Researcher: The antibody covers a mixed patch of helices and loops on its target, a transglycosylase SLT domain-containing protein from an unclassified betaproteobacterium. Greasy and aromatic side chains lie there beside arginines, acids and a glycine-rich stretch. The binder is an Fv, a heavy variable domain (HC) paired with a light one (LC), and residues are numbered straight along each chain.
Target sequence: MGGFVAAAFRAGTAHRVDPLLILAVVAVESRFNPVAESSLGARGLMQVLPRFHQDKLAEHGGDAALLDPVLNIDIGTRILREYLRRTGATESGLQMYGGAFDEPSAQYAGKVLSERARLEQLLARVRRSDA
Starting binder: VH: QVQLVQSGAEVKKPGASVKVSCKASGYTFTFYYMHWVRQAPGQGLEWMGEIDPYNGNTNYNEKFNTRVTMTRDTSTSTVYMELSSLRSEDTAVYYCVLLVGFQKHYRPKYWGQGTTVTVSS VL: DIQLTQSPSFLSASVGDRVTITCSASTSIKTLEWYQQKPGKAPKLLIYTVNKLQSGVPSRFSGSGSGTEFTLTISSLQPEDFATYYCHQDNSLPSTFGQGTKLEIK

Computed backbone of the complex, before any changes:
């Protein structure tokens, strides 16, 4: 758990993405299971689908990189950044990441943003307790 | 109400080129890959390649890689497939196919009506 | 390239029959689609992700399988089900189809 949080903050800095948003995507996509695999073959903490991202995977020696928690979060964050830029909005970028294009509502984005809000509240409680 | 409307039938001689269009509507054109699939008379289905309409990036079936070009025009929401150096075995119905979804939730759901290309001397 | 081999290539059956078509992949794959095609028409998606029924497709159609072996089942054949059926994979490029199974009325 702690190592995944550190990886999300490093990826957030490197790729200019909100680290709480990254963690929210991890929570929604895999519930922090680094070896999660979907029926379509999406893998790891951020559920990256190898089919569409071979350019990034080649930089790391192939699809096996997606089972490394640090690499998965970094690659997944790069993809999320691309979709946020492509769509120009957080809601639409999240909908693209989740593959929810043919849904008329922003259901996936709603799940992620709700999770982000929960993580933000949790972080605020932990910081107050340490103080 | 996604719609994919393709250009009309073509008759070509060997050695010529054909360019088939596929006009998309009912969704955000730049969000999803478009595939091209062909079917020769009495034969099965053959994937030719795909294009990402956001950036124009393509992946071609190696069988066609030197002869096929896929492009798009975002202002008209139209993708194009051009096949050059036509042979009689290129006689087929050519389909555009919209890959609905992206990342981990995708399926090839919507098909154009097909464009018949006949290559004969 | 991932080759998909369907069995049988031709099938003759009666209305009301249970029909099973198989698709064998040359290597292990995660997901597979099934299409129905009638003469002069574009293929129609029936099943995606091995076993998920596309909206508007009758519940008599079902899919199953994993690894290299997949099946399409029609539980009680109807007159409108006489068509050619294709399996399809998009796990890796090039995307490939099975050779087809023509289902005819007995």
């Amino acid at each position: 758990m702690g190592g995944f949080v550190a990886a999300a903050f490093r990826a957030g800095t490197a790729h200019r993405v909100d680290p709480l948003l990254i963690l929210a995507v991890v929570a929604v996509e895999s519930r922090f299971n680094p070896v999660a695999e979907s029926s379509l073959g999406a893998r790891g903490l951020m559920q990256v689908l190898p089919r569409f991202h071979q350019d990034k995977l080649a930089e790391h020696g192939g699809d096996a990189a997606l089972l490394d928690p640090v690499l998965n979060i970094d690659i997944g964050t790069r993809i999320l950044r691309e979709y946020l830029r492509r769509t120009g909005a957080t809601e639409s970028g999240l909908q693209m990441y989740g593959g929810a294009f043919d849904e008329p509502s922003a259901q996936y984005a709603g799940k992620v943003l709700s999770e982000r809000a929960r993580l933000e509240q949790l972080l605020a409680r932990v910081r107050r307790s340490d103080a | 109400q996604v719609q994919l409307v393709q250009s009309g039938a073509e008759v070509k001689k060997p050695g010529a080129s054909v360019k088939v269009s596929c006009k998309a509507s009912g969704y955000t054109f730049t969000f999803y890959y478009m595939h091209w699939v062909r079917q020769a008379p009495g034969q099965g289905l053959e994937w030719m390649g795909e294009i990402d309409p956001y950036n124009g990036n393509t992946n071609y079936n190696e069988k066609f890689n030197t002869r096929v070009t896929m492009t798009r025009d975002t202002s008209t929401s139209t993708v194009y497939m051009e096949l050059s150096s036509l042979r009689s075995e290129d006689t087929a119905v050519y389909y555009c196919v919209l890959l609905v979804g992206f990342q981990k939730h995708y399926r090839p759901k919507y098909w154009g009506q097909g464009t018949t290309v006949t290559v004969s001397s | 390239d991932i080759q998909l081999t369907q069995s049988p290539s031709f099938l003759s059956a009666s209305v009301g029959d249970r029909v099973t078509i198989t698709c064998s992949a040359s290597t292990s794959i995660k997901t597979l689609e099934w299409y129905q095609q009638k003469p002069g028409k574009a293929p129609k998606l029936l099943i995606y992700t091995v076993n998920k029924l596309q909206s508007g497709v009758p519940s008599r159609f079902s899919g199953s399988g994993s690894g290299t072996e997949f099946t399409l089942t029609i539980s009680s054949l109807q007159p409108e089900d006489f068509a050619t059926y294709y399996c399809h994979q998009d796990n890796s490029l090039p995307s490939t189809f099975g050779q087809g199974t023509k289902l005819e009325i007995k």
What holds the two together at the outset?

Modeller: Charge pairs ring the site. HC Glu50 and LC Asp90 both reach target Arg51, HC Asp52 reaches target Arg86, HC Lys104 pairs with target Glu29, HC Arg107 with target Asp102, and LC Lys30 with target Glu37. Between them, HC Tyr33, Leu99 and Tyr106 cover target Phe52, and HC Phe31 lies over target Met96 and Phe101. All of this, outcomes included, is a structure prediction model's reading of the interface; nothing here is measured in a lab. Each design modifies the current lead, which for now is the starting binder.

Researcher: The first design combines HC Phe31 to Trp with HC Gln103 to Asn. Phe31 packs against target Thr87, Met96 and Phe101, while the Gln103 side chain hydrogen-bonds to His53 and to the backbone of Gln47. Is the pair expected to be affinity-enhancing or affinity-reducing?

Modeller: Expected to be enhancing, by a clear margin, so both substitutions enter the current lead. Trp31 stays on Thr87 and Met96 and adds Ser92, but leaves Phe101. Asn103 keeps His53, trades the Gln47 backbone for that of Tyr97, and rests on Tyr83. The shorter amide may suit this pocket, though the pair doesn't show which change matters.

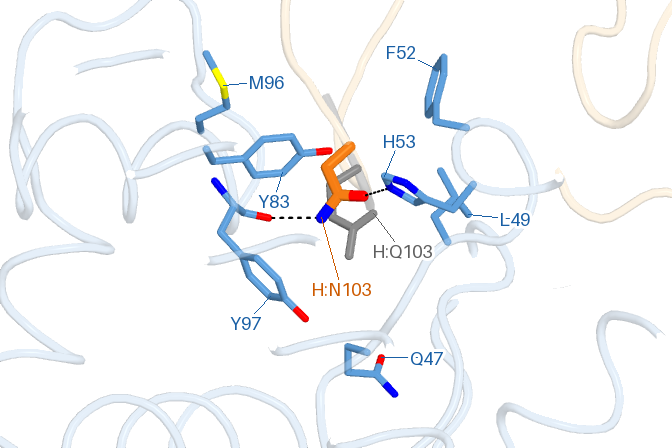
HC Gln103 to Asn, with the old side chain gray, the new one orange and target residues Gln47, Leu49, Phe52, His53, Tyr83, Met96 and Tyr97 blue. Dashes in these pictures mark polar contacts in a single prediction; the discussion ignores those that don't recur across predictions.

Researcher: Next come HC Glu50 to Val and HC Phe102 to Leu. Glu50 forms a salt bridge with target Arg51, and Phe102 packs on target Tyr83 and Met96. Would swapping the current lead for this variant improve our hit against the target?

Modeller: No, a large setback is predicted, and the lead stands. The model settles on no reliable placement for either new side chain, so there are no new contacts to read. Valine cannot answer arginine's charge and leucine lacks an aromatic ring; either loss could contribute.

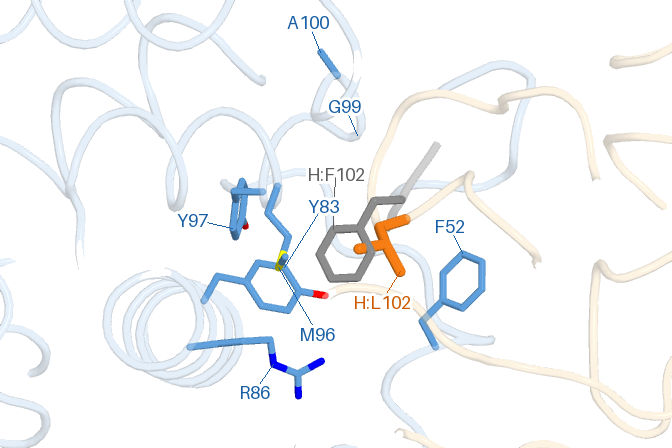
HC Phe102 to Leu, near target residues Phe52, Tyr83, Arg86, Met96, Tyr97, Gly99 and Ala100.

Researcher: On the light chain, take Thr31 to Tyr with Thr49 to Ile. Thr31 packs on target Leu40; Thr49 has no steady contact. If the binder carried both, would its binding to the target get stronger?

Modeller: No, it is predicted to weaken greatly, and neither is kept. Yet Tyr31 still covers Leu40, Ile49 now joins it there, and HC Trp31 picks up Phe101. The contacts don't explain the drop.

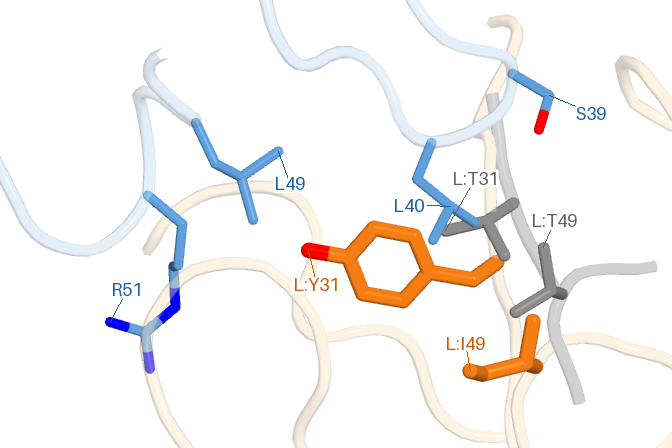
LC Thr31 to Tyr and LC Thr49 to Ile, near target residues Ser39, Leu40, Leu49 and Arg51.

Researcher: Back to the heavy chain, with Phe102 to Trp and Asn103 to Leu. Phe102 sits on target Tyr83 and Met96. Asn103 packs on Tyr83 and hydrogen-bonds to His53 and the Tyr97 backbone. Is complex formation with the target favoured or disfavoured?

Modeller: Strongly disfavoured, according to the prediction, so the current lead is unchanged. Trp102 only grazes Gly99, and Leu103 makes slight contact with Gly98 and Gly99. Leucine's side chain cannot hydrogen-bond, which probably hurts at 103, but the tryptophan's share is unknown.

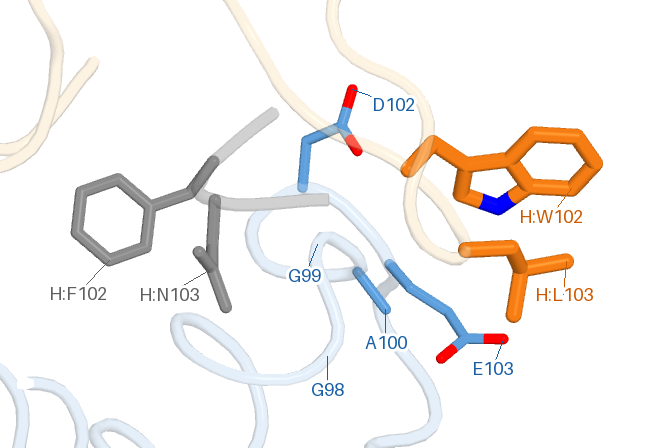
HC Phe102 to Trp and HC Asn103 to Leu, with the old binder laid onto the new pose, near target residues Gly98, Gly99, Ala100, Asp102 and Glu103.

Researcher: Now HC Tyr54 to Asp together with LC Asp90 to Trp. Tyr54 packs on target Arg86. Asp90 holds target Arg51 twice, by a salt bridge and by a hydrogen bond from its own backbone. Will these substitutions let the binder engage the target more strongly?

Modeller: No, far less strongly, by the model's estimate; the lead keeps Tyr54 and Asp90. Asp54 stays on Arg86 and even gains a salt bridge, and HC Trp31 reaches Arg86 too. Trp90 retains only the backbone hydrogen bond. The missing negative charge opposite Arg51 is a plausible cause, but this pair can't prove it.

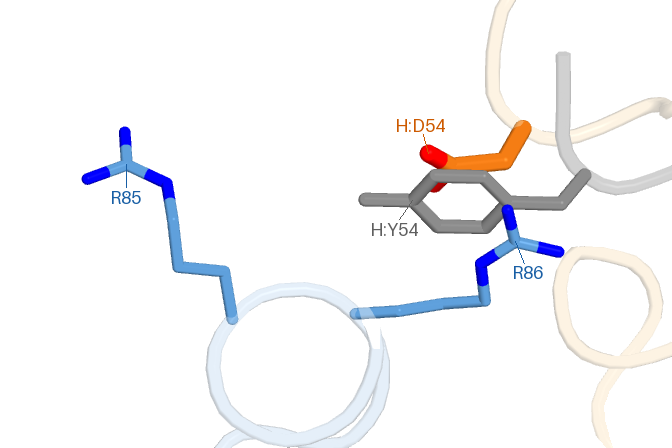
HC Tyr54 to Asp, near target residues Arg85 and Arg86.

Researcher: Then test that position alone: LC Asp90 to Asn, starting from the same two links to target Arg51. Would this variant bind the target less well than the current lead?

Modeller: Yes, much less well, as predicted, and Asp90 stays. Asn90 keeps the backbone hydrogen bond and offers a side-chain hydrogen bond in place of the salt bridge. Asparagine is close to aspartate in size but neutral, so the charge itself appears to matter.

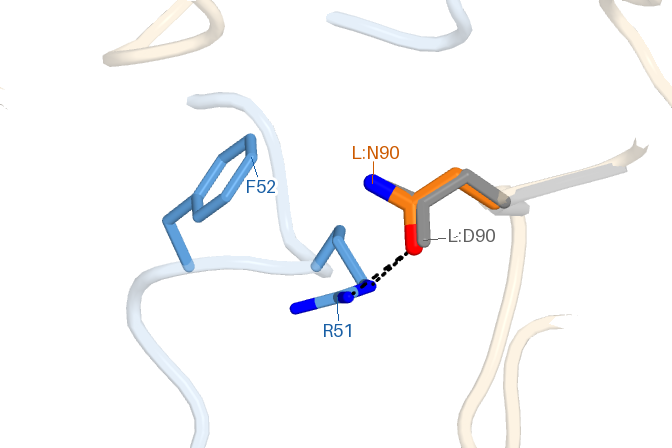
LC Asp90 to Asn, near target residues Arg51 and Phe52.

Researcher: The following design pairs HC His105 to Asn with LC Leu93 to Gly. His105 packs on target Gly99 and Leu93 on target Arg51. Are they expected to enhance affinity or reduce it?

Modeller: Expected to be strongly reducing, so neither is adopted. Asn105 gains a hydrogen bond to the Gly98 backbone, but Gly93 has no steady contact, and neighbouring LC Asp90 loses its backbone hydrogen bond to Arg51. Glycine has no side chain to cover the arginine, a likely part of the loss.

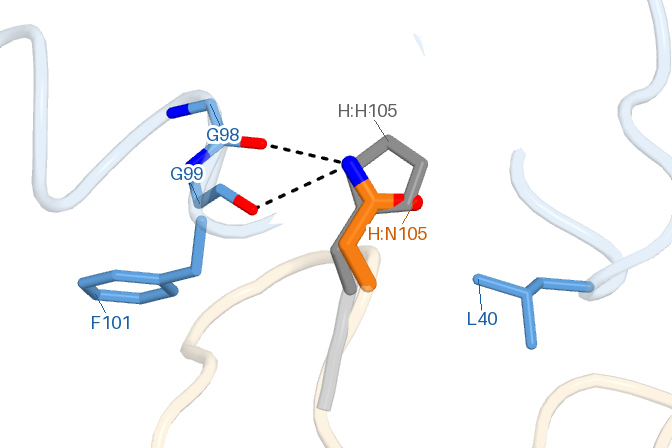
HC His105 to Asn, near target residues Leu40, Gly98, Gly99 and Phe101.

Researcher: HC Lys104 to Tyr is a single substitution. The lysine forms a salt bridge with target Glu29 and packs on target Ala42. Would moving from the current lead to this variant improve our hit?

Modeller: No, the prediction is a large setback, and Lys104 remains. Tyr104 hydrogen-bonds to Glu29 and packs on Gly98. HC Trp31 gains Arg86, while HC Asn103 loses His53. A neutral hydroxyl is probably a poor stand-in for a positive charge facing glutamate.

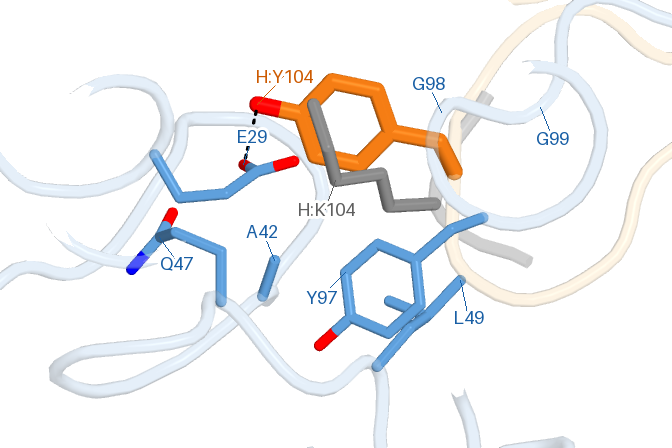
HC Lys104 to Tyr, near target residues Glu29, Ala42, Gln47, Leu49, Tyr97, Gly98 and Gly99.

Researcher: Consider two heavy-chain tyrosines: Tyr54 to Leu and Tyr106 to Glu. Tyr54 packs on target Arg86, Tyr106 on target Leu49 and Phe52. If the binder carried both, would binding get stronger?

Modeller: No, it would weaken sharply instead, on this prediction, and both tyrosines stay in the lead. Neither replacement is placed with confidence, so their contacts can't be described. A charged glutamate suits greasy Leu49 and Phe52 badly, which may account for some of the damage.

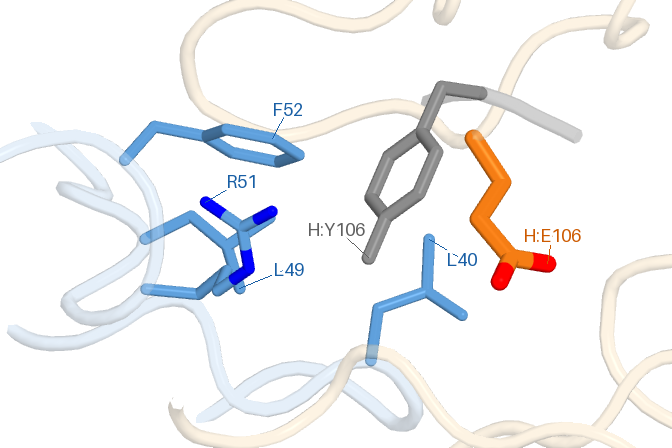
HC Tyr106 to Glu, near target residues Leu40, Leu49, Arg51 and Phe52.

Researcher: HC Phe102 to Pro comes with HC Asn103 to Gln. Phe102 still packs on target Tyr83 and Met96; Asn103 still touches Tyr83 and hydrogen-bonds to His53 and the Tyr97 backbone. Does this pair favour or disfavour the complex?

Modeller: Disfavoured, in a plain but not drastic predicted loss, and the lead is retained. Pro102 shifts to Gly98, Gly99 and Ala100. Gln103 packs on Phe52 and Tyr83 and hydrogen-bonds to Tyr83, but gives up His53 and the Tyr97 backbone. Those lost polar links may matter, as may the lost phenylalanine ring.

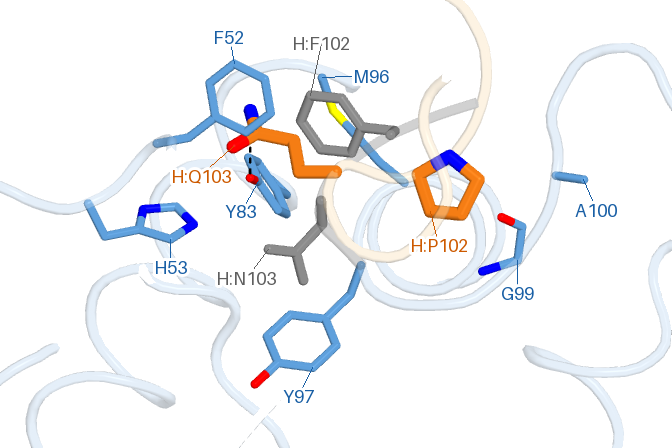
HC Phe102 to Pro and HC Asn103 to Gln, near target residues Phe52, His53, Tyr83, Met96, Tyr97, Gly99 and Ala100.

Researcher: HC Asp52 to Gln stands alone. Asp52 forms a salt bridge with target Arg86. Will the glutamine let the binder engage the target more strongly?

Modeller: No, less strongly, with a plain predicted loss, so Asp52 is kept. Gln52 has only marginal contact with Arg86, although HC Trp31 gains Phe101. Glutamine is polar but uncharged, and so cannot replace the salt bridge.

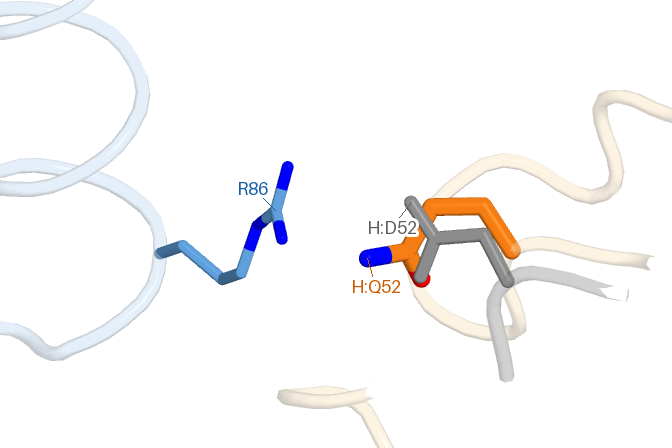
HC Asp52 to Gln, near target residue Arg86.

Researcher: Another single substitution is HC Tyr32 to Leu. In the current lead, Tyr32 has no steady contact with the target. Would the leucine variant bind less well?

Modeller: No, it is predicted to bind better, by a clear margin, and Leu32 joins the current lead. Leu32 has no steady target contact either, so the contacts leave the gain unexplained.

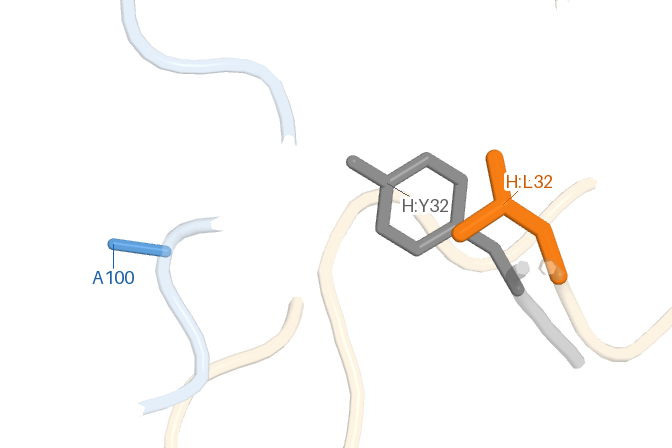
HC Tyr32 to Leu, near target residue Ala100.

Researcher: From this updated lead, HC Asn103 to Gln is tried by itself. Asn103 hydrogen-bonds to target His53 and the Tyr97 backbone and packs on Tyr83. Is the change expected to be enhancing or reducing?

Modeller: Expected to be reducing, and heavily, so Asn103 stays. Gln103 keeps His53 and packs on Tyr97, but loses the Tyr97 backbone bond and Tyr83. HC Tyr106 gains Leu49 and LC Thr49 gains Leu40, without rescuing the design. Both side chains carry an amide, so the glutamine's extra length is the likely problem.

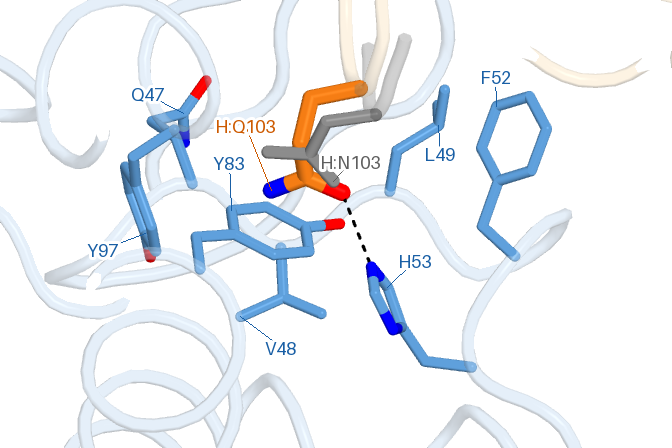
HC Asn103 to Gln, near target residues Gln47, Val48, Leu49, Phe52, His53, Tyr83 and Tyr97.

Researcher: Next, HC Tyr106 to Pro joins LC Lys30 to Tyr. Tyr106 packs on target Phe52, and Lys30 on target Leu40 and Gly41. Would replacing the current lead with this variant give a better hit?

Modeller: No, a severe setback is predicted, and neither change is carried forward. Pro106 has no steady contact, and HC His105 loses Gly99. Tyr30 hydrogen-bonds to Glu37 and Arg43 and packs on Ser39, Leu40 and Gly41. Losing the aromatic ring over Phe52 is the likelier weakness, though the two changes aren't separated.

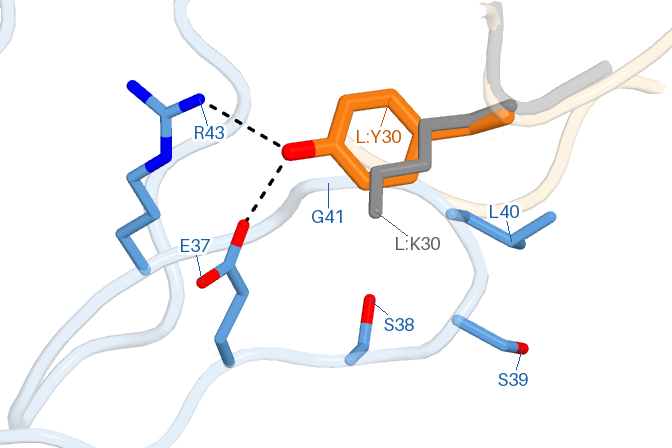
LC Lys30 to Tyr, near target residues Glu37, Ser38, Ser39, Leu40, Gly41 and Arg43.

Researcher: Two light-chain substitutions follow, Asp90 to Tyr and Leu93 to Val. Asp90 has its salt bridge and backbone hydrogen bond to target Arg51, and Leu93 packs on the same arginine. With both in place, would binding get stronger?

Modeller: No, much weaker, the model predicts, and the lead keeps both original residues. Tyr90 hydrogen-bonds to Arg51 and packs on it and Phe52; Val93 still covers Arg51. LC Thr49 gains Leu40 and HC Lys104 packs on Glu29, but HC Tyr33 leaves Phe52 and HC Asp52 lies near like-charged target Glu82. Tyrosine's contacts apparently don't make up for the lost negative charge.

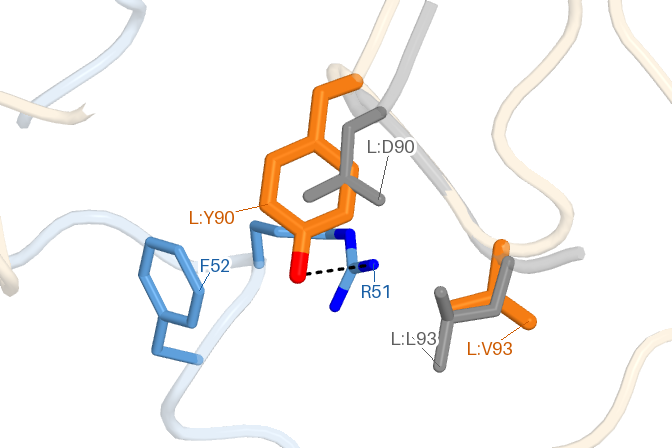
LC Asp90 to Tyr and LC Leu93 to Val, near target residues Arg51 and Phe52.

Researcher: Consider HC Val100 to Tyr with LC Thr49 to Trp. Val100 packs on target Asp102, and Thr49 only brushes target Leu40. Is complex formation favoured or disfavoured?

Modeller: Favoured, with a clear predicted gain, and both substitutions enter the lead. Tyr100 packs on Phe101 and Trp49 settles on Leu40. HC His35 gains a hydrogen bond to Arg51, and HC His105 one to the Gly99 backbone. Larger aromatic side chains probably cover these greasy residues better, but the credit can't be divided.

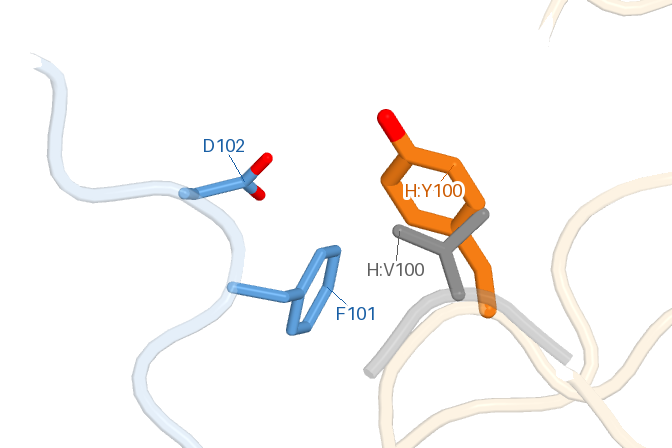
HC Val100 to Tyr, near target residues Phe101 and Asp102.

Researcher: Which design is best overall?

Modeller: This one, carrying HC Trp31, Leu32, Tyr100 and Asn103 with LC Trp49. It is predicted to be far better than the starting binder, with a confidently modelled interface.
Best design: VH: QVQLVQSGAEVKKPGASVKVSCKASGYTFTWLYMHWVRQAPGQGLEWMGEIDPYNGNTNYNEKFNTRVTMTRDTSTSTVYMELSSLRSEDTAVYYCVLLYGFNKHYRPKYWGQGTTVTVSS VL: DIQLTQSPSFLSASVGDRVTITCSASTSIKTLEWYQQKPGKAPKLLIYWVNKLQSGVPSRFSGSGSGTEFTLTISSLQPEDFATYYCHQDNSLPSTFGQGTKLEIK

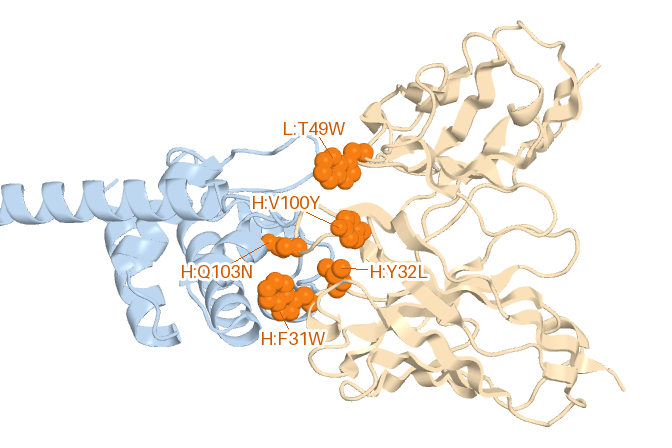
The whole final complex, with the target pale blue, the binder pale orange and the side chains that differ from the start shown as orange spheres.

Researcher: What does this target want from a binder?

Modeller: The predictions favour charges that answer its own. Keep an acid at LC 90 for Arg51 and at HC 52 for Arg86, and lysine at HC 104 for Glu29; neutral replacements lose at all three. HC Glu50 probably belongs with them, though it was only changed alongside Phe102.

They also favour asparagine at HC 103, where glutamine alone loses badly. Phenylalanine at HC 102 and tyrosine at HC 106 look worth keeping: every replacement fails, but always in a pair. Aromatics at HC 31, HC 100 and LC 49 appear in winning pairs, so their separate value is open, and isoleucine at LC 49 sits in a losing pair despite touching Leu40. Leucine at HC 32 helps for reasons the contacts don't show.

Avoid neutralizing the charge partners, lengthening Asn103, or trusting a new contact to repay a lost one. HC 54, LC 30, LC 31 and LC 93 remain unsettled, since each was changed only in company.